# A minibinder along the sheet edge of an ACT domain protein

The starting design was an 81-residue minibinder set against an ACT domain-containing protein from Candidatus Lokiarchaeota.

Target: MEQDEQEEKKQISYGKLMQKKDFDENTFIPNSVREKIKNTPFYLFIFIPADDLIKLSIFPCQNSDVKKILIRLKEFSPDLVKGISDVLKKFNLDIGTIHTTGLCFEAINCFYETYIDAATLREKNISIEKVRDEFLHVQRVREVKIIDIDIDSN

Starting binder: NDDDRLLIIKVDDDDDDDEVYVYLVFDVDDDDAYSAFAMSKNDKPYLVELIRLGDDEYLIIVTNEKGNEKELIIDADDLDQ

Backbone model:
């Protein structure tokens, strides 16, 4: 349990959803920049921290059913990328992908993170555990977490 | 049913004298790229990001340990070659 908590601190990115009304009232984004983004009910904020900067990406979202799929890998191979992607397609999650990242510390310690509009899971009444179990059957997958991205209420 | 392609894009990191191989899953029927991963020749960590820019355009960002970025803009029509 404690070891799992320390390994969870090794996330590549951190996500939050913001409702449009809070996004529109935000003052640190210049109006001329805010006008460029698509008008949607929600906005997904993805933070990727580094030693000397924090990268922020903002994505318009039609709904709040955004999930993050975090996959830890035993050993990288090209077949692994295809195996993970086949599971996404099996559940029609491929069409909802928003932002995908990957990072390996040596070939034996790799992380894959993807933020997905997962409305199709709710619409088709597909359980999260079924999706998680399918990912765990992909060869070389060590661990899978599926996280609901919370709405930032202030 | 398995119309996806696994494409390999080579990206040179001249700053670290390294070669990065970006593995991209592309759905030919829908012109969608939806999964990406990167590995370097020298086993150094590279962060890859895959971001949809528009109808058929994708941004791939490869970031080395020093924070230096290489950006590739990929048109889905070009991936059908």

Structures and outcomes alike were computed, not measured, with each effect reflecting how a predicted interface was rated.

The binder's fourth strand paired with a target strand, its Val48 and Leu50 making backbone hydrogen bonds to target Gly102 and Thr100. Its third strand placed Phe37 among target Leu73, Phe76, Cys104 and Tyr112, while the first two strands lay against the target helix bearing Val81, Ser85 and Lys89. Each trial edited the best binder so far, called the template.

## The strands and the helix face

In trial 1, with V25S and E49R in place, the binder roughly matched the template in predicted binding. Ser25 replaced valine's packing on target Val81 and Ser85 with a hydrogen bond to Ser85. Arg49 gave up a salt bridge to target Lys55 but hydrogen-bonded to target Ser57. These exchanges may have balanced out, and neither edit was kept.

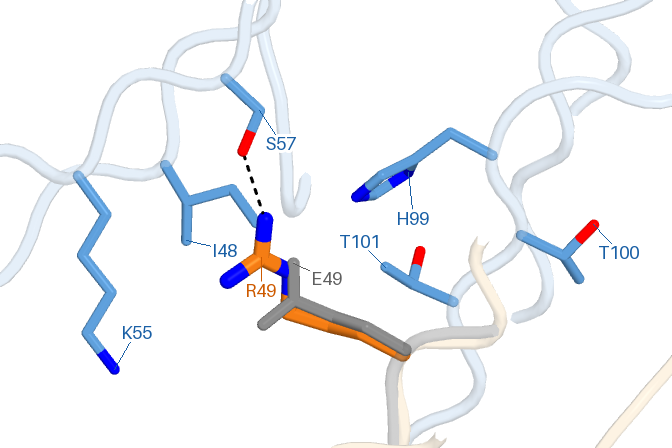
E49R near target Lys55, Ser57 and His99, with the old side chain gray, the new one orange and target residues blue. Only one of the repeated predictions is pictured each time, with dashes for its possible hydrogen bonds; some don't hold up in repeat predictions, and the text doesn't count them.

Trial 2 introduced L6A and F37Y, and predicted binding declined. Ala6 lost leucine's contacts with target Pro78 and Val81. Tyr37 still touched target Phe76 and Val81 but no longer reached Leu73, Cys110 or Tyr112, perhaps because its hydroxyl was awkward to bury. Either edit could have been responsible, and both were dropped.

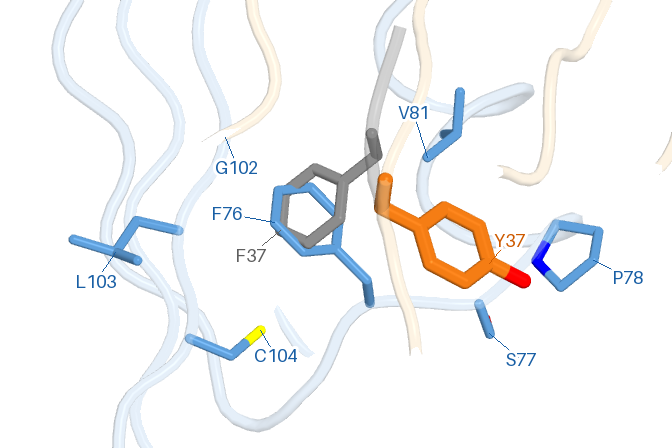
F37Y beside target Phe76, Ser77 and Val81.

When the binder took on S35V and G67H in trial 3, the result was better predicted binding. Ser35 had hydrogen-bonded to target Ser85 and Tyr112; valine packed against both, plus Val81 and Ile84, suggesting that this largely nonpolar patch suited a hydrophobic side chain. His67 reached target Ala50 and Leu53, where glycine had made no lasting contact. The pair entered the template together.

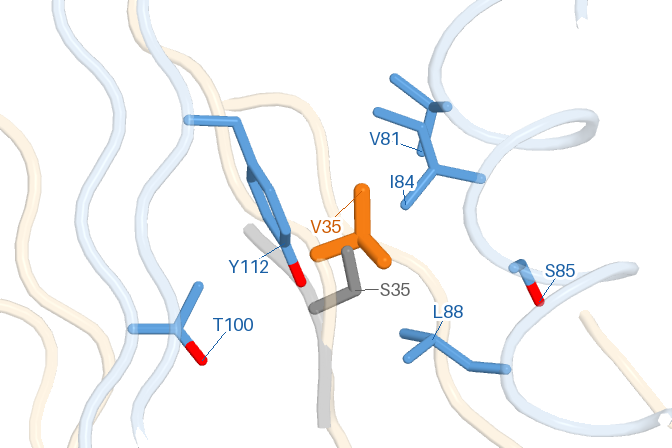
S35V among target Val81, Ile84, Ser85 and Tyr112.

The binder bearing D4I, D32S and M39I, in trial 4, was predicted to hold the target better than the template. Ile4 traded a salt bridge with target Lys89 for packing on Ser85, and Ser32 removed a negative charge beside target Asp94. Ile39 kept methionine's target partners, Phe76, Cys104 and Ala107. Reduced repulsion plausibly helped, though no edit was isolated. All three were carried forward.

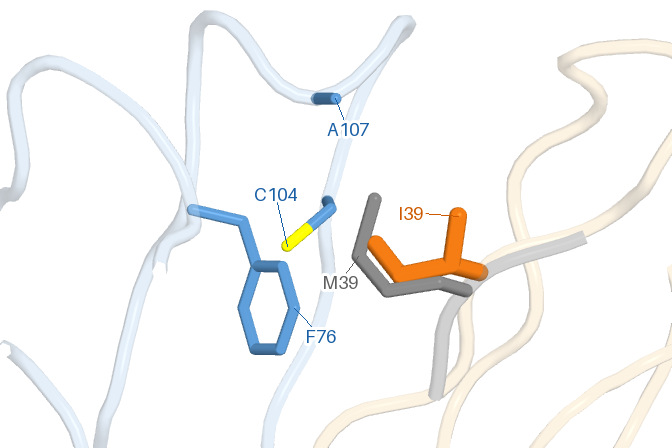
M39I against target Phe76, Cys104 and Ala107.

As for the F37K variant of trial 5, its modelled binding was far worse. Lysine still lay against target Phe76, Cys104 and Cys110, but lost the ring's contacts with Leu73, Gly102, Phe111 and Tyr112. It probably underfilled this hydrophobic pocket while bringing in a charge that was costly to bury. Phe37 stayed.

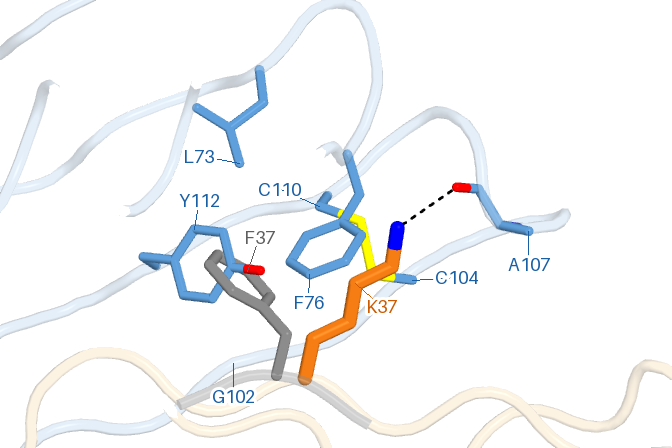
F37K among target Leu73, Phe76, Cys104, Cys110 and Tyr112.

## The sheet edge and the Asp94 region

With I4V, L50T and I61W in trial 6, the binder fell short of the template in predicted binding. Position 4 shifted its packing from target Ser85 to Lys89. Thr50 preserved the backbone bond to target Thr100, and Trp61, like isoleucine, only grazed target Lys55. Binder Arg52 lost a hydrogen bond to the backbone of target Asp94, but the contacts offered no clear cause. The edits were discarded.

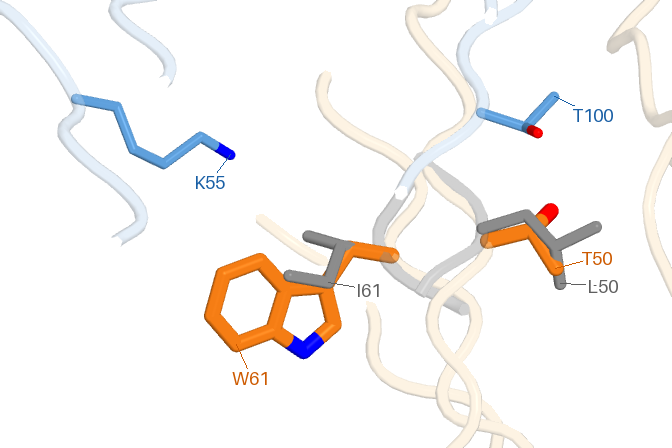
L50T and I61W with target Lys55 and Thr100.

Trial 7 brought A33D and H67N, and the computed outcome was weaker binding. Ala33 had merely brushed target Thr97, whereas aspartate sat against target Asp94, where the like charges presumably repelled. Position 67 exchanged contact with target Ala50 for Leu53 and may also have contributed. Neither edit was retained.

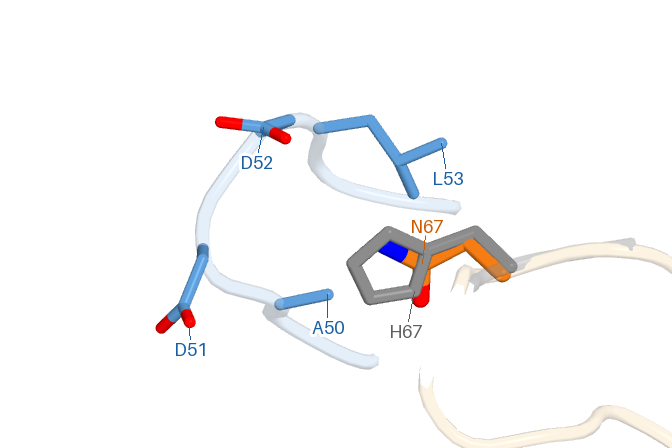
H67N near target Ala50, Asp51, Asp52 and Leu53.

Giving the binder Y34M in trial 8 resulted in a predicted gain. Methionine kept tyrosine's packing on target Ser85, Leu88 and Asp94 and its backbone hydrogen bond to Tyr112, losing only Thr97. Nearby, binder Ser32 gained a hydrogen bond to target Asp94. A flexible side chain may have let this region settle more closely than the rigid ring had. Met34 joined the template.

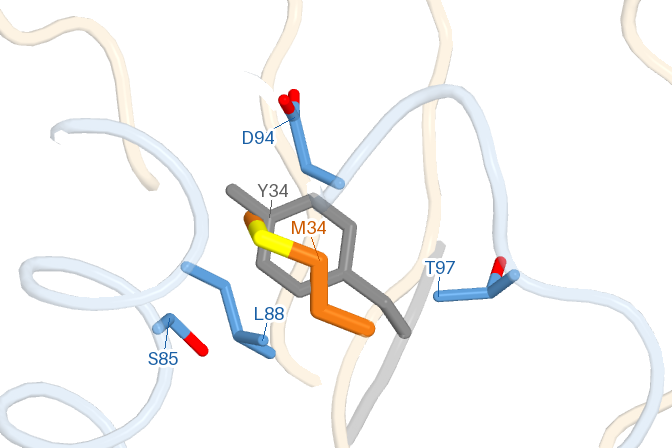
Y34M beside target Ser85, Leu88, Asp94 and Thr97.

The trial 9 binder, bearing Y46L, L50S, I51M and R52N, was predicted to bind far worse than the template. Position 46 remained peripheral, Ser50 kept the backbone pairing, and Met51 retained packing on target Phe59 and His99. Arg52, however, had hydrogen-bonded to target Asp94, Thr97 and Ile98 and rested on Ile95, while the shorter asparagine scarcely reached Ile98. Losing that network seemed the likeliest cause, though it was not tested alone. The template stood.

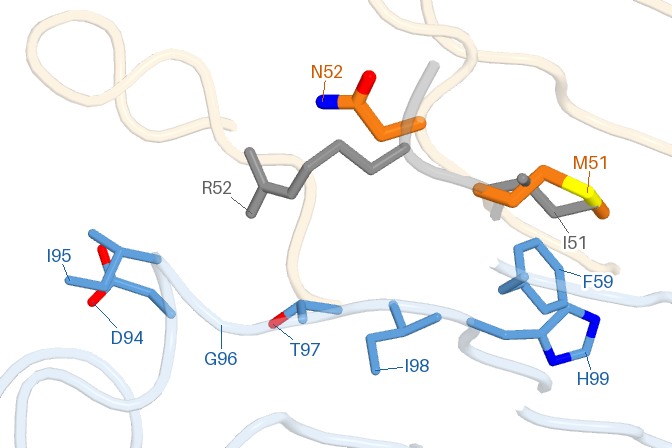
R52N and I51M with target Phe59 and the stretch from Asp94 to His99.

Trial 10's variant combined L6V, V25G, D30T and E71K, and it bound better in the prediction. Position 6 moved from target Pro78 to Val81 and Lys82, while Gly25 largely relinquished Val81. Thr30 gave up a salt bridge to target Lys89 but replaced a like-charge approach to Asp94 with a hydrogen bond. Position 71 made no stable contact either way. Relief near target Asp94 may have helped, as may new contacts between the binder's N-terminus and the target helix. All four edits were kept.

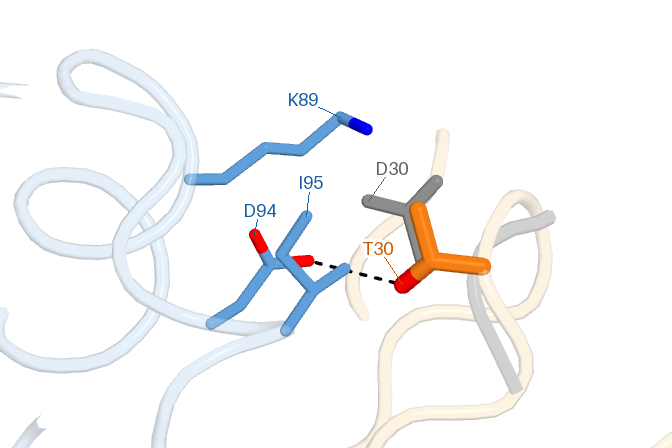
D30T near target Lys89, Asp94 and Ile95.

## The loops and the pocket's surroundings

With N42K and A76L in trial 11, the binder was about level with the template in computed binding. Neither loop position engaged the target before or after. Binder Arg52 lost hydrogen bonds to target Asp94 and Thr97 without evident cost, a caution against blaming those bonds alone for trial 9. The edits were set aside.

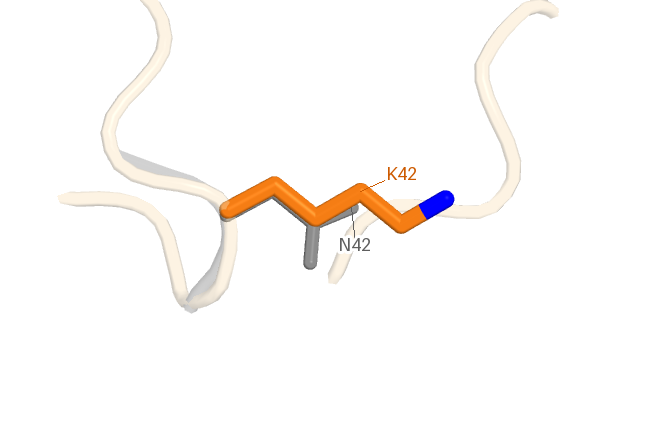
N42K, with no target residue close enough to be drawn.

Trial 12 made the edits F37L, L50Y, I51Y and E69Q, and predicted binding fell sharply. Leu37 kept target Phe76, Gly102 and Cys104 but lost Leu73, Cys110, Phe111 and Tyr112. Gln69 forfeited the salt bridge to target Lys55, while both tyrosines preserved their predecessors' contacts. Hydrophobicity without the ring's reach may have been insufficient in the pocket, although the other edits clouded that reading. None was kept.

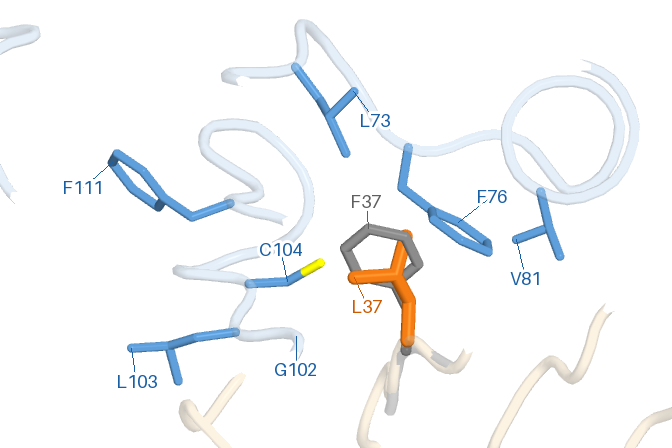
F37L among target Leu73, Phe76, Gly102, Cys104 and Phe111.

When the binder took on A38K in trial 13, the result was a large loss of predicted binding. Alanine had only skimmed target Cys104, and lysine gained a hydrogen bond to its backbone. Farther away, binder Asn1 and Ile4 lost packing on the target helix. The long side chain may have shifted the binder's seating, but the local contacts did not explain so large a loss. Ala38 remained.

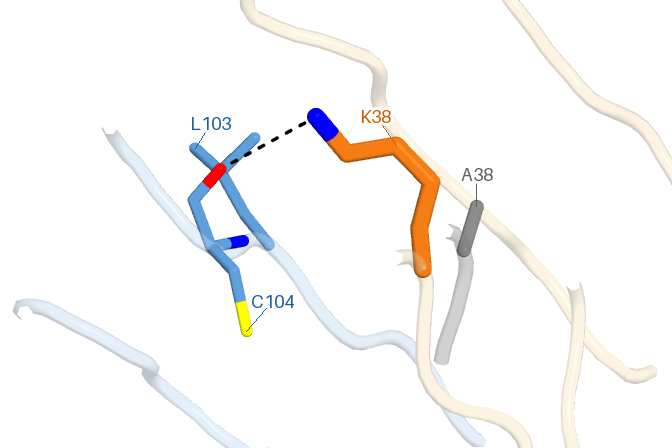
A38K beside target Leu103 and Cys104.

The binder bearing D43G and D77K, in trial 14, was expected to bind about as well as the template. Gly43 formed a backbone hydrogen bond with target Glu106, which aspartate had hardly touched, and position 77 stayed out of the interface. Neither edit was adopted.

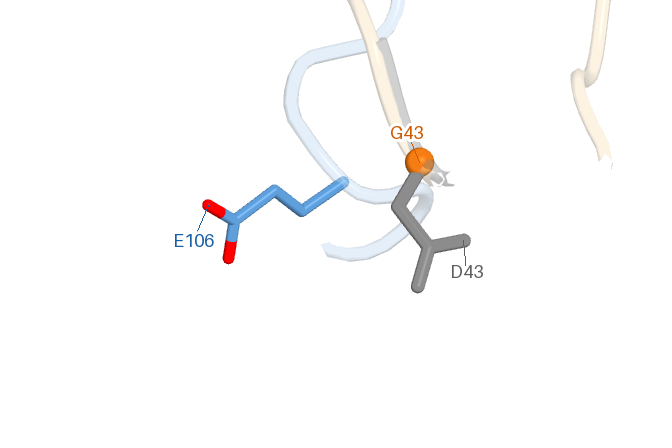
D43G next to target Glu106.

For the D3S and D43G variant of trial 15, modelled binding was about the same. Ser3 exchanged packing and a salt bridge with target Lys89 for a hydrogen bond, and Gly43 again bonded to target Glu106. Glycine's added flexibility might have offset that bond in both trials. The template was unchanged.

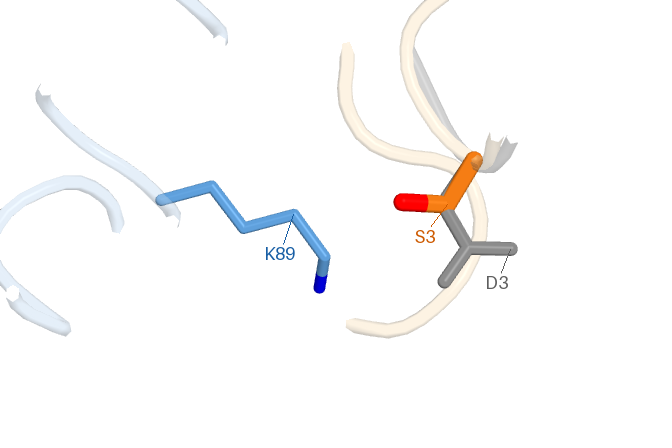
D3S next to target Lys89.

With L24D and F37Q in trial 16, the binder fell far below the template in predicted binding. Leu24 had lightly touched target Val81, and Phe37 had filled the pocket. The variant could not be placed reliably, so its contacts were unknown. A polar amide in the pocket or a destabilizing charge in the binder's second strand could have been responsible. Both edits were rejected.

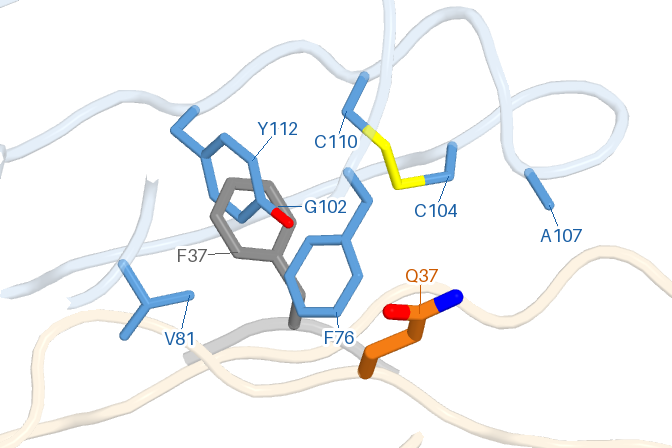
F37Q with target Phe76, Val81, Cys104 and Tyr112.

## The whole interface

The best design overall came from trial 10 and carried D4I, L6V, V25G, D30T, D32S, Y34M, S35V, M39I, G67H and E71K. Its interface was confidently modelled, and its predicted binding was far better than the starting design's.

Final binder: NDDIRVLIIKVDDDDDDDEVYVYLGFDVDTDSAMVAFAISKNDKPYLVELIRLGDDEYLIIVTNEKHNEKKLIIDADDLDQ

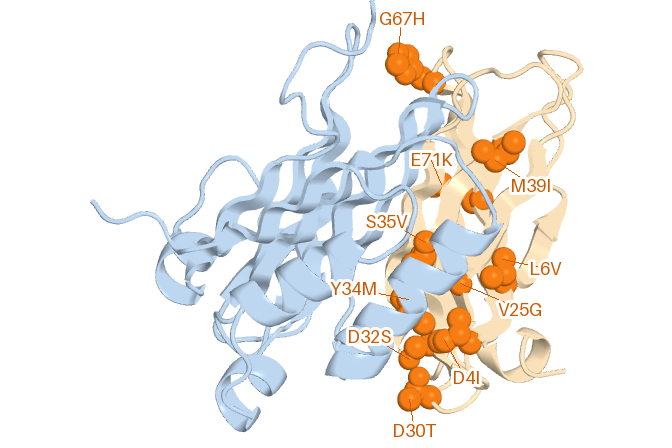
The final complex, with the target pale blue, the binder pale orange and side chains that differ from the start as orange spheres.

The predictions favored a hydrophobic third strand built around binder Phe37, with methionine at 34, valine at 35 and a small residue at 38. Of the gains, only Met34 was isolated. Along the fourth strand, they favored keeping the backbone pairing at 48 and 50 and the long Arg52, with Leu50 and Ile51 left intact, though these side chains were only changed in groups. The best design also set aliphatic residues at 4 and 6 against the target helix and kept acidic partners for target Lys55 and Lys89.

Near target Asp94, the predictions leaned toward small, neutral polar residues at binder positions 30 and 32. They argued against aspartate in that stretch, against lysine at 38, and most consistently against replacing Phe37: every variant that did so was predicted to bind worse.